Researcher: The target is a bacterial thiamine-binding protein domain-containing protein, with this sequence: MSAVLDFSIFPLDKGVSLSAYVARAIRIVKESGLPYVFSPMSTSVEGEWDEVLALVTRCKDELAKDCDRIHVAIRVDWRDGPGGRLSAKVKSVEEKL

The starting antibody Fv, numbered sequentially along each chain, is: VH: EVQLQQSGPELVKPGASVKMSCKASGYTFTKFLMHWVKQKPGQGLEWIGYIDPADGYTKYNEKFKGKATLTSDKSSSTAYMELSSLTSEDSAVYYCARNGPSMYWGQGTLVTVSA VL: DIVMTQSPATLSVTPGDRVSLSCRASQSVSNYLHWYRQKSHESPRLLIKYASQSLSGIPSRFSGSGSGSDFTLSINSVEPEDVGVYYCQNSYSYPYTFGSGTKLEIK

Predicted complex (target, then binder):
């Protein structure tokens, strides 16, 4: 079983300097050890359903230490089957271009 | 094949410093954190901290702040740990470990602090 | 710091026995709990990740269960090669912490 979760997260109370806060979230993604892809608008991760959702919760909790309002957008694709789908999805599209 | 090759055993005197290495191969060095773990003889495991080789960011267990310094070199895919002001309590095997979809450990570096 | 308490400290068994090793966290770690085995003179080896996820190359006799603060590693038919020290590890919050270990022995 695997879930591919794509998310974006940033504070709404910090004005123009958001990259430092996004970097704190990306560090947590790296700490998880889950497969991930960092993109300009979002970050994709793969794991079990509860793992990937808990990861987003950890990112929110980290920012909540010093942020009063946080925006999170989440999209999940879940499938019963083997992992490795992050790279497979990209390869499948590239092969059909 | 992912491999973490650590430097050889060290015999050092109290008050000295030692710097050990962990050379990584078989993966993109900057994509994963490198963790360090202490194990005293006949005892359990104690997390020291990690380094992110991508930008040099470090996080330490508070017990090891001031004792351990983590660095890395992207060009050689090598992580380093320096232990300072050595005492007999620092005598242990020290492991590097890379987290990720699979977990990989180095073979360990034995440090013996002896007068 | 999250304290990981393992029991029993030592477990002496006969090959073929079904055994369970306990790990309790001092606060919830969700499913961010991993099990390792360390054979004499070797590095630790990951057996189970995220409480219950199996790994390629690990015998199916190893299984994990639990969530939150109470976790179990089960070996459904112990083999002589399973001798070693078993550690649970929290990866939910820093510092990462390990239990004190359960030593598995063959009678």
């Amino acid at each position: 079983m695997s879930a591919v979760l794509d998310f974006s997260i940033f504070p709404l109370d910090k004005g123009v300097s958001l990259s430092a806060y996004v970097a704190r979230a990306i560090r947590i993604v790296k700490e998880s050890g889950l497969p991930y892809v960092f993109s300009p608008m979002s970050t994709s991760v793969e794991g079990e359903w509860d793992e990937v959702l808990a990861l987003v919760t950890r990112c929110k909790d980290e920012l909540a230490k010093d942020c009063d309002r946080i925006h999170v957008a989440i999209r999940v694709d879940w499938r019963d089957g083997p992992g490795g789908r992050l790279s497979a999805k990209v390869k499948s599209v590239e092969e059909k271009l | 094949e992912v491999q973490l090759q650590q430097s050889g055993p060290e015999l050092v005197k109290p008050g000295a410093s030692v710097k050990m290495s962990c050379k990584a191969s078989g993966y993109t060095f900057t994509k994963f954190l490198m963790h360090w773990v202490k194990q005293k003889p006949g005892q359990g495991l104690e997390w020291i901290g990690y380094i992110d080789p991508a930008d040099g960011y470090t996080k330490y267990n508070e017990k090891f702040k001031g004792k351990a310094t983590l660095t890395s070199d992207k060009s050689s895919s090598t992580a380093y740990m320096e232990l300072s002001s050595l005492t007999s309590e620092d005598s242990a095997v020290y492991y590097c470990a890379r987290n990720g979809p699979s977990m990989y450990w180095g073979q360990g570096t034995l440090v013996t602090v002896s007068a | 710091d999250i304290v990981m308490t393992q029991s029993p400290a030592t477990l002496s068994v006969t090959p073929g026995d079904r055994v369970s090793l306990s790990c309790r966290a001092s606060q919830s770690v969700s499913n961010y709990l991993h099990w390792y085995r360390q054979k004499s003179h070797e590095s630790p080896r990951l057996l189970i990740k995220y409480a219950s996820q199996s790994l390629s190359g690990i015998p199916s006799r190893f299984s994990g269960s639990g969530s939150g603060s109470d976790f179990t590693l089960s070996i459904n038919s112990v083999e002589p090669e399973d001798v070693g020290v078993y550690y649970c590890q929290n990866s939910y919050s820093y510092p990462y912490t390990f239990g004190s270990g359960t030593k598995l022995e063959i009678k």

Modeller: All structures and outcomes here are computational predictions, not measurements.

Researcher: Would heavy K31S be worth keeping for binding?

Modeller: Not especially; predicted binding barely changes. Heavy Lys31 in CDR-H1 rests against target Tyr36, on a strand. Serine gives up that packing but hydrogen-bonds to Tyr36 through its backbone, while light Ser91 loses a backbone bond to target Arg58. The long side chain seems dispensable, and the start remains the running best.

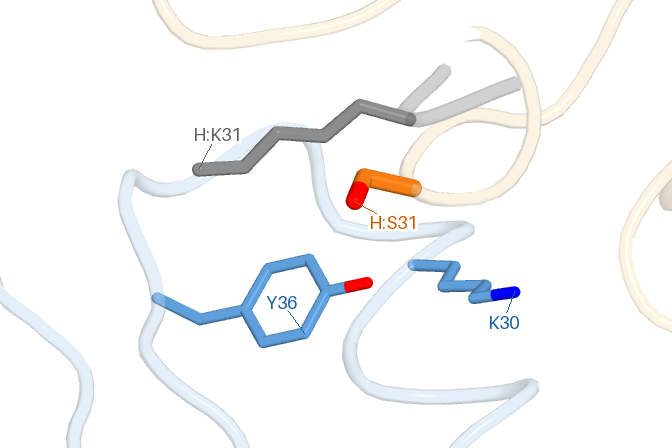
Heavy K31S near target Lys30 and Tyr36, with the old side chain gray, the new one orange and target residues blue. Here and below, any dashes link polar atoms that lie close in one sampled model; the discussion ignores those that don't recur across predictions.

Researcher: Which way would heavy D52R move binding?

Modeller: Sharply downward in the prediction. Heavy Asp52 in CDR-H2 forms salt bridges with Arg27 and Lys30 on a target helix. Arginine probably brings bulk and repulsion to that positive patch, and no reliable binding pose emerges.

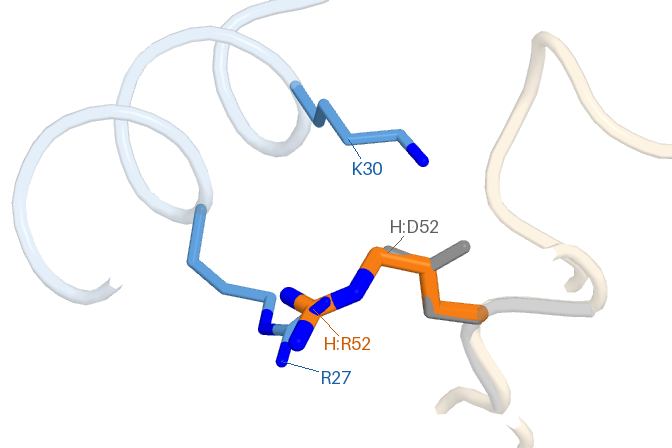
Heavy D52R laid onto the earlier pose, with target Arg27 and Lys30.

Researcher: Does the binder do better with heavy D52N/light Y50I/light Y92A?

Modeller: No, it is predicted to bind far worse, with no trustworthy pose. Asparagine removes heavy Asp52's charge. Isoleucine replaces light Tyr50, which hydrogen-bonds to target Ser32's backbone and lies against Glu51. Alanine replaces light Tyr92, whose backbone bonds to target Arg58. The lost charge is a plausible cause, but the swaps can't be separated.

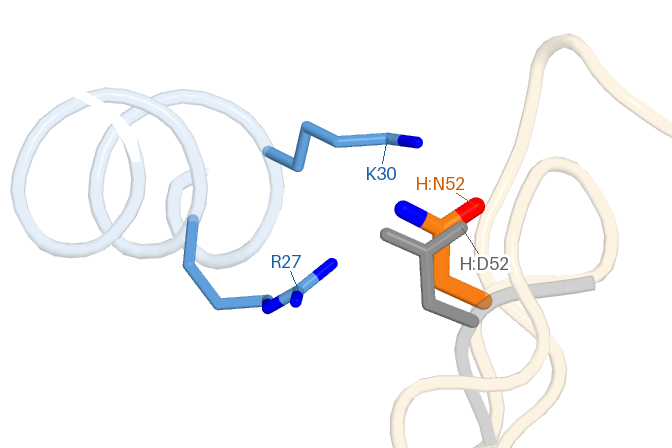
Heavy D52N laid onto the earlier pose, with target Arg27 and Lys30.

Researcher: How does heavy Y50L/D52M/D55Y compare with the running best?

Modeller: Its predicted affinity falls far short, and its placement is uncertain. Leucine cannot make heavy Tyr50's hydrogen bond to target Glu31, and both aspartates facing target Arg27 become uncharged. Together, these swaps probably strip CDR-H2 of its match to the charged helix.

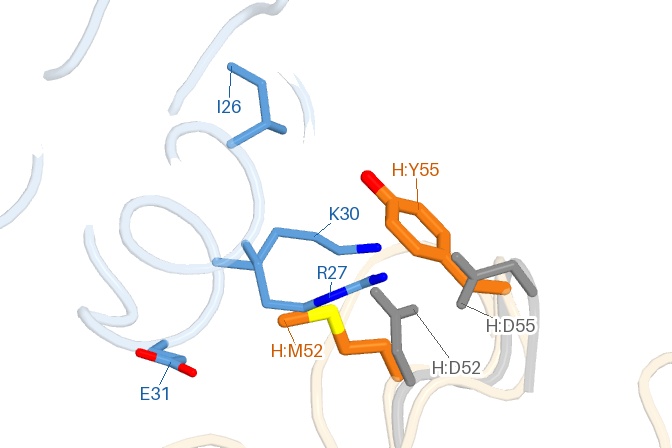
Heavy D55Y/D52M laid onto the earlier pose, with target Ile26, Arg27, Lys30 and Glu31.

Researcher: Does heavy K31I/light Y94I improve the fit?

Modeller: No, modelled binding is essentially unchanged. Heavy Ile31, like serine, trades packing for a backbone bond to target Tyr36. Light Tyr94 in CDR-L3 leans on target Glu31, whereas isoleucine makes no lasting contact. Neither original side chain looks essential.

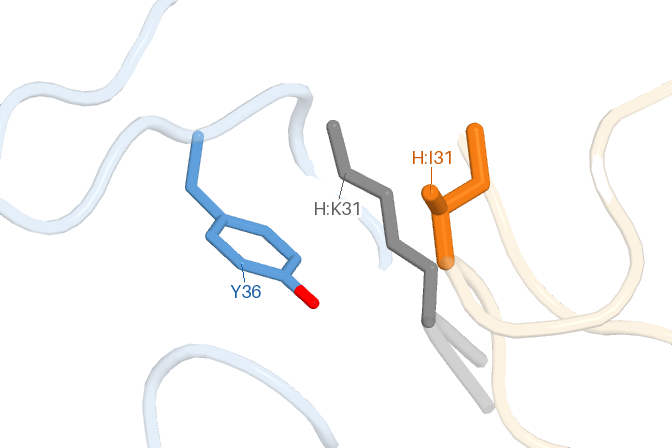
Heavy K31I beside target Tyr36.

Researcher: Heavy D52Y/heavy P101T/light Y32E: keep or toss?

Modeller: Toss; predicted binding is much worse, with no dependable pose. Heavy Asp52's salt bridges go again. So do heavy Pro101, which sits against target Pro35, and the light Tyr32 ring against target Arg58. Glutamate could in principle pair with that arginine, but it does not rescue this combination.

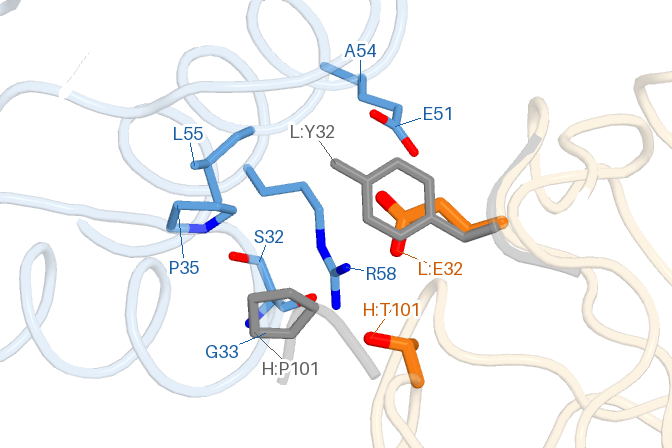
Light Y32E/heavy P101T laid onto the earlier pose, with target residues including Pro35 and Arg58.

Researcher: Is heavy L33I worth adopting?

Modeller: Not particularly; computed binding hardly moves. Isoleucine nestles against target Lys30 and Glu31 just as heavy Leu33 does. Either greasy side chain seems able to cover their hydrocarbon stems.

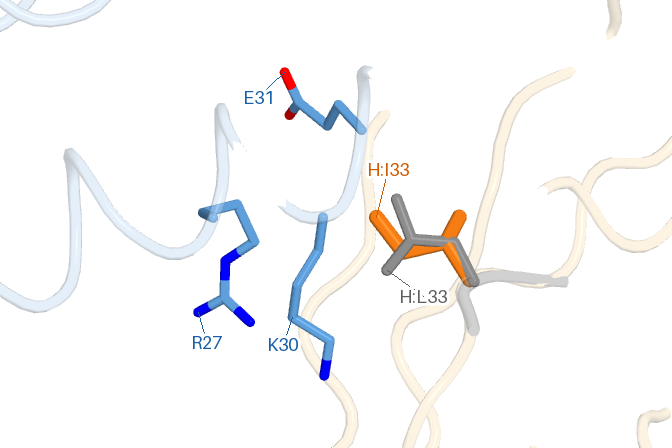
Heavy L33I with target Arg27, Lys30 and Glu31.

Researcher: In what direction would heavy L33K take binding?

Modeller: Far downward, by prediction, leaving no credible pose. Although target Glu31 could offer a salt bridge, target Lys30 and Arg27 are close too. This spot apparently suits a compact nonpolar residue better than a long, positive one.

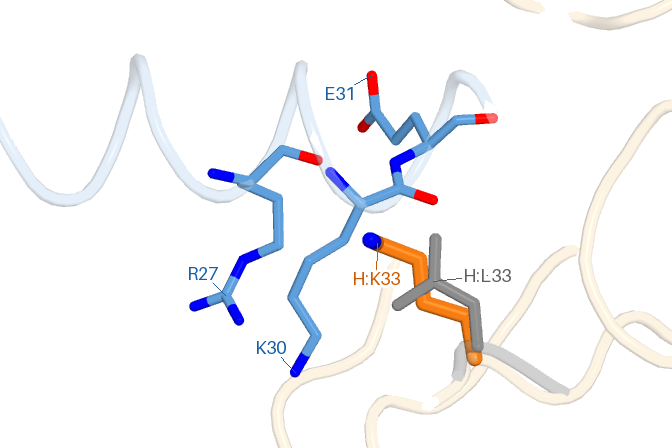
Heavy L33K laid onto the earlier pose, with target Arg27, Lys30 and Glu31.

Researcher: Is binding better with heavy Y57K?

Modeller: No, it is predicted to be about the same. Heavy Tyr57 lies against target Arg27; lysine puts a like charge there, and the pose shifts. Heavy Tyr50 loses target Glu31, and heavy Pro101 loses target Pro35. In exchange, heavy Asn99 and light Tyr96 gain contacts with Glu31, and heavy Phe32 reaches target Tyr36. These may offset the losses.

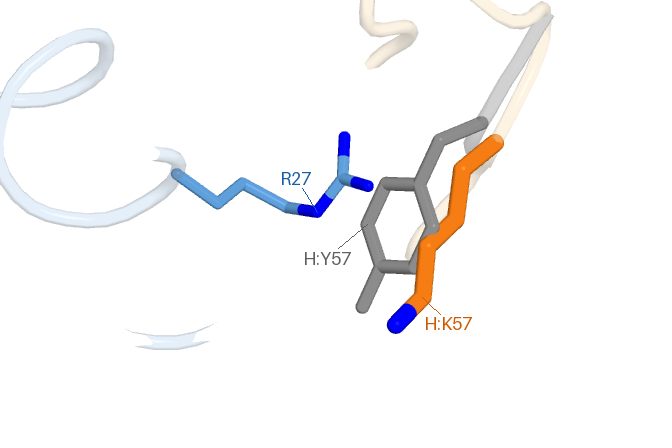
Heavy Y57K beside target Arg27.

Researcher: How does light Y94F compare with the running best?

Modeller: It outperforms it in predicted affinity and becomes the running best. Phenylalanine drops the hydroxyl and keeps the ring against target Glu31, while light Ser91 loses its backbone bond to target Arg58. These contacts don't explain the gain.

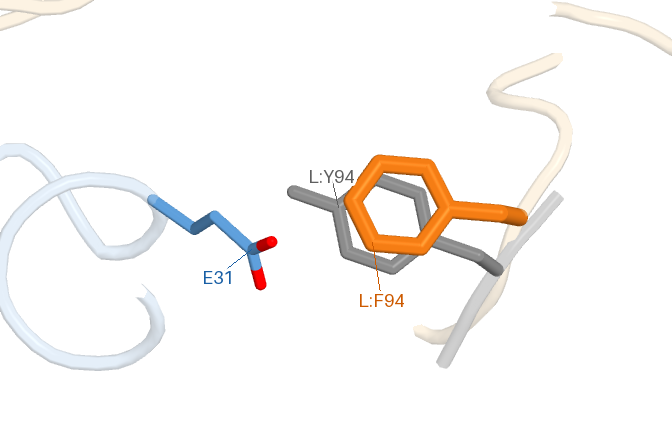
Light Y94F beside target Glu31.

Researcher: Does heavy D52F/heavy K59F/light Y96F improve complementarity?

Modeller: No, predicted binding worsens greatly, and no convincing pose forms. Heavy Lys59 and light Tyr96 only graze target Glu31, but phenylalanines remove their polar groups. A ring at heavy 52 cannot form salt bridges with target Arg27 and Lys30. That is the likeliest cause, though it isn't isolated here.

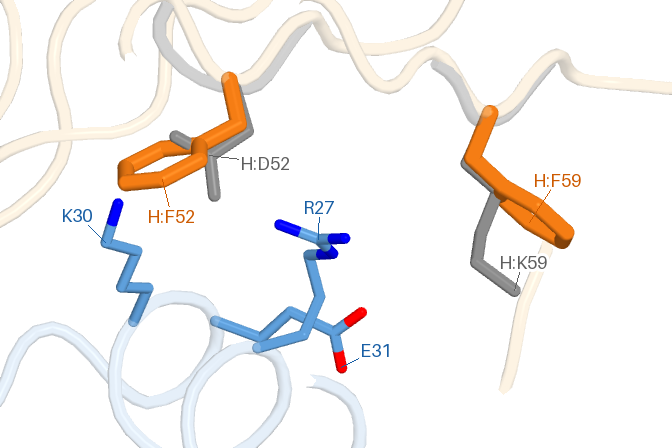
Heavy D52F/K59F laid onto the earlier pose, with target Arg27, Lys30 and Glu31.

Researcher: Keep or toss heavy G100Q/heavy P101L/light Y92D?

Modeller: Toss; modelled binding worsens. In CDR-H3, heavy Gly100 just brushes target Gly33, while glutamine hydrogen-bonds to target Glu31's backbone. Light Asp92 keeps the backbone bond to target Arg58 and adds a salt bridge. But heavy Leu101 loses proline's packing on target Pro35, only skimming Ser32, and heavy Thr30 loses its backbone bond to target Lys30. Disturbing the glycine-proline pair may cost more than the new bonds return.

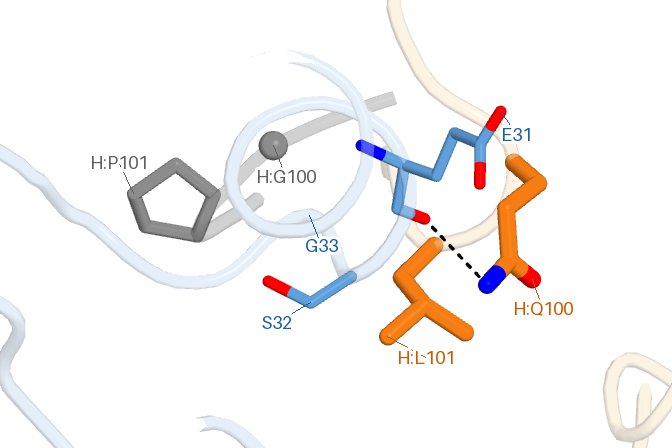
Heavy P101L/G100Q with target Glu31, Ser32 and Gly33, the old binder laid onto the new pose.

Researcher: Would heavy K31Q/heavy F32W/light N31I be worth keeping?

Modeller: Yes, predicted binding improves, making this the running best. Heavy Phe32 and light Asn31 have no stable target contacts. The larger heavy Trp32 spreads over target Gly33, Leu34 and Tyr36, and light Ile31 meets target Glu51. Heavy Gln31 retains only the backbone bond to Tyr36. Light Tyr32 gains a hydrogen bond to target Ala54's backbone, though CDR-H1 and CDR-H2 shed some contacts with target Arg27 and Lys30. The added nonpolar coverage probably helps, but no single swap can be credited.

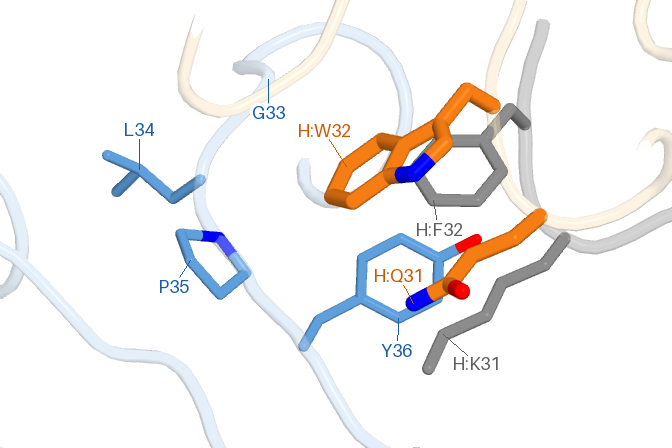
Heavy K31Q/F32W with target Gly33, Leu34, Pro35 and Tyr36.

Researcher: Which way does heavy A54D/light Q53T move binding?

Modeller: Upward in the prediction, so this becomes the running best. Heavy Ala54 hardly reaches target Lys30, whereas aspartate forms a salt bridge with it. In CDR-L2, light Gln53 rests on target Glu48; threonine instead hydrogen-bonds to target Glu51. Light Ile31 and Tyr32 also settle against target Ala54. Either swap, or both, could be responsible.

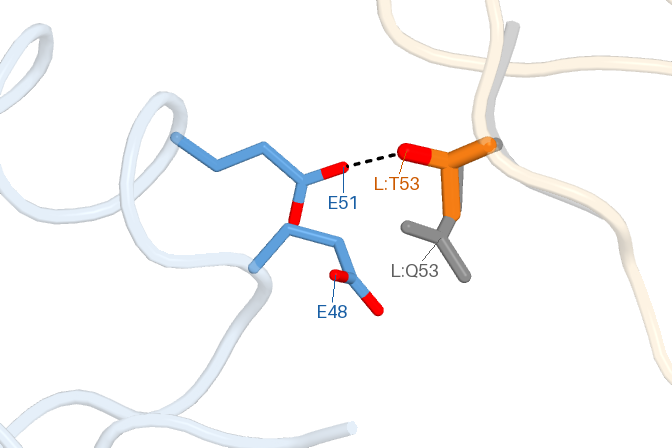
Light Q53T with target Glu48 and Glu51.

Researcher: Does the binder do better with heavy D55S?

Modeller: No, about the same by prediction, so heavy Asp55 stays. Serine loses the salt bridge to target Arg27, heavy Asp52 loses its own bridge to that arginine, and light Tyr32 stops packing against target Ala54. Pairing with Arg27 seems dispensable here, perhaps because heavy Asp52 and Asp54 still hold target Lys30.

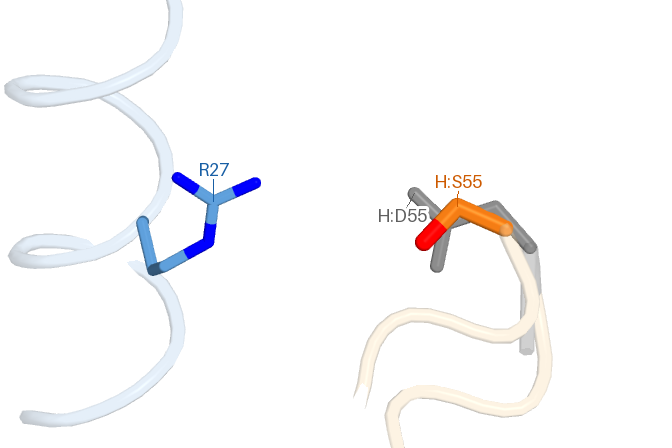
Heavy D55S beside target Arg27.

Researcher: Which design is best overall?

Modeller: The one carrying heavy K31Q/F32W/A54D and light N31I/Q53T/Y94F. It is predicted to bind far better than the start, with a confidently modelled interface. Its sequence is: VH: EVQLQQSGPELVKPGASVKMSCKASGYTFTQWLMHWVKQKPGQGLEWIGYIDPDDGYTKYNEKFKGKATLTSDKSSSTAYMELSSLTSEDSAVYYCARNGPSMYWGQGTLVTVSA VL: DIVMTQSPATLSVTPGDRVSLSCRASQSVSIYLHWYRQKSHESPRLLIKYASTSLSGIPSRFSGSGSGSDFTLSINSVEPEDVGVYYCQNSYSFPYTFGSGTKLEIK

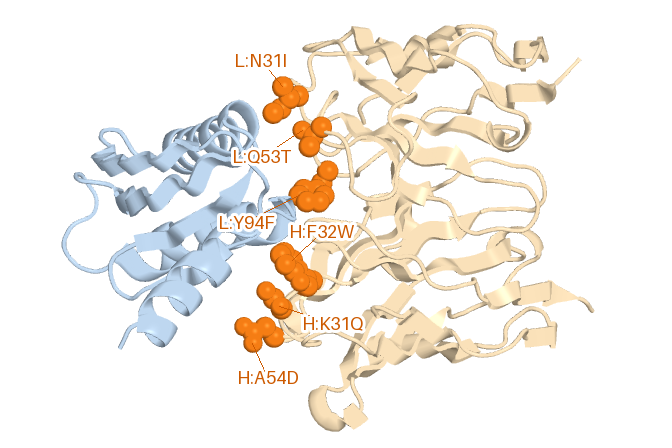
The final complex, with the target pale blue, the binder pale orange and side chains that differ from the start as orange spheres.

Researcher: What does this target want from a binder?

Modeller: The predictions favor acidic side chains facing target Lys30 and Arg27, above all heavy Asp52, joined by heavy Asp54. Every variant replacing Asp52 fares far worse, though only arginine is tried alone. They also favor leucine or isoleucine at heavy 33 and phenylalanine at light 94. Target Glu31 takes polar partners in heavy Tyr50 and Lys59.

In the best design, heavy Trp32 and Pro101 cover the target from Gly33 to Tyr36. Light Ile31, Tyr32 and Tyr50 pack along the helix bearing target Glu51, Ala54 and Arg58, with hydrogen bonds from light Thr53 and the light Tyr92 backbone. These preferences rest on modelled contacts and combined swaps, so each is less certain.

Heavy 31, 55 and 57 tolerate the swaps tried. The predictions argue against positive charge at heavy 33 or 52, against stripping CDR-H2 of its polar groups and, more tentatively, against larger residues at heavy 100 and 101.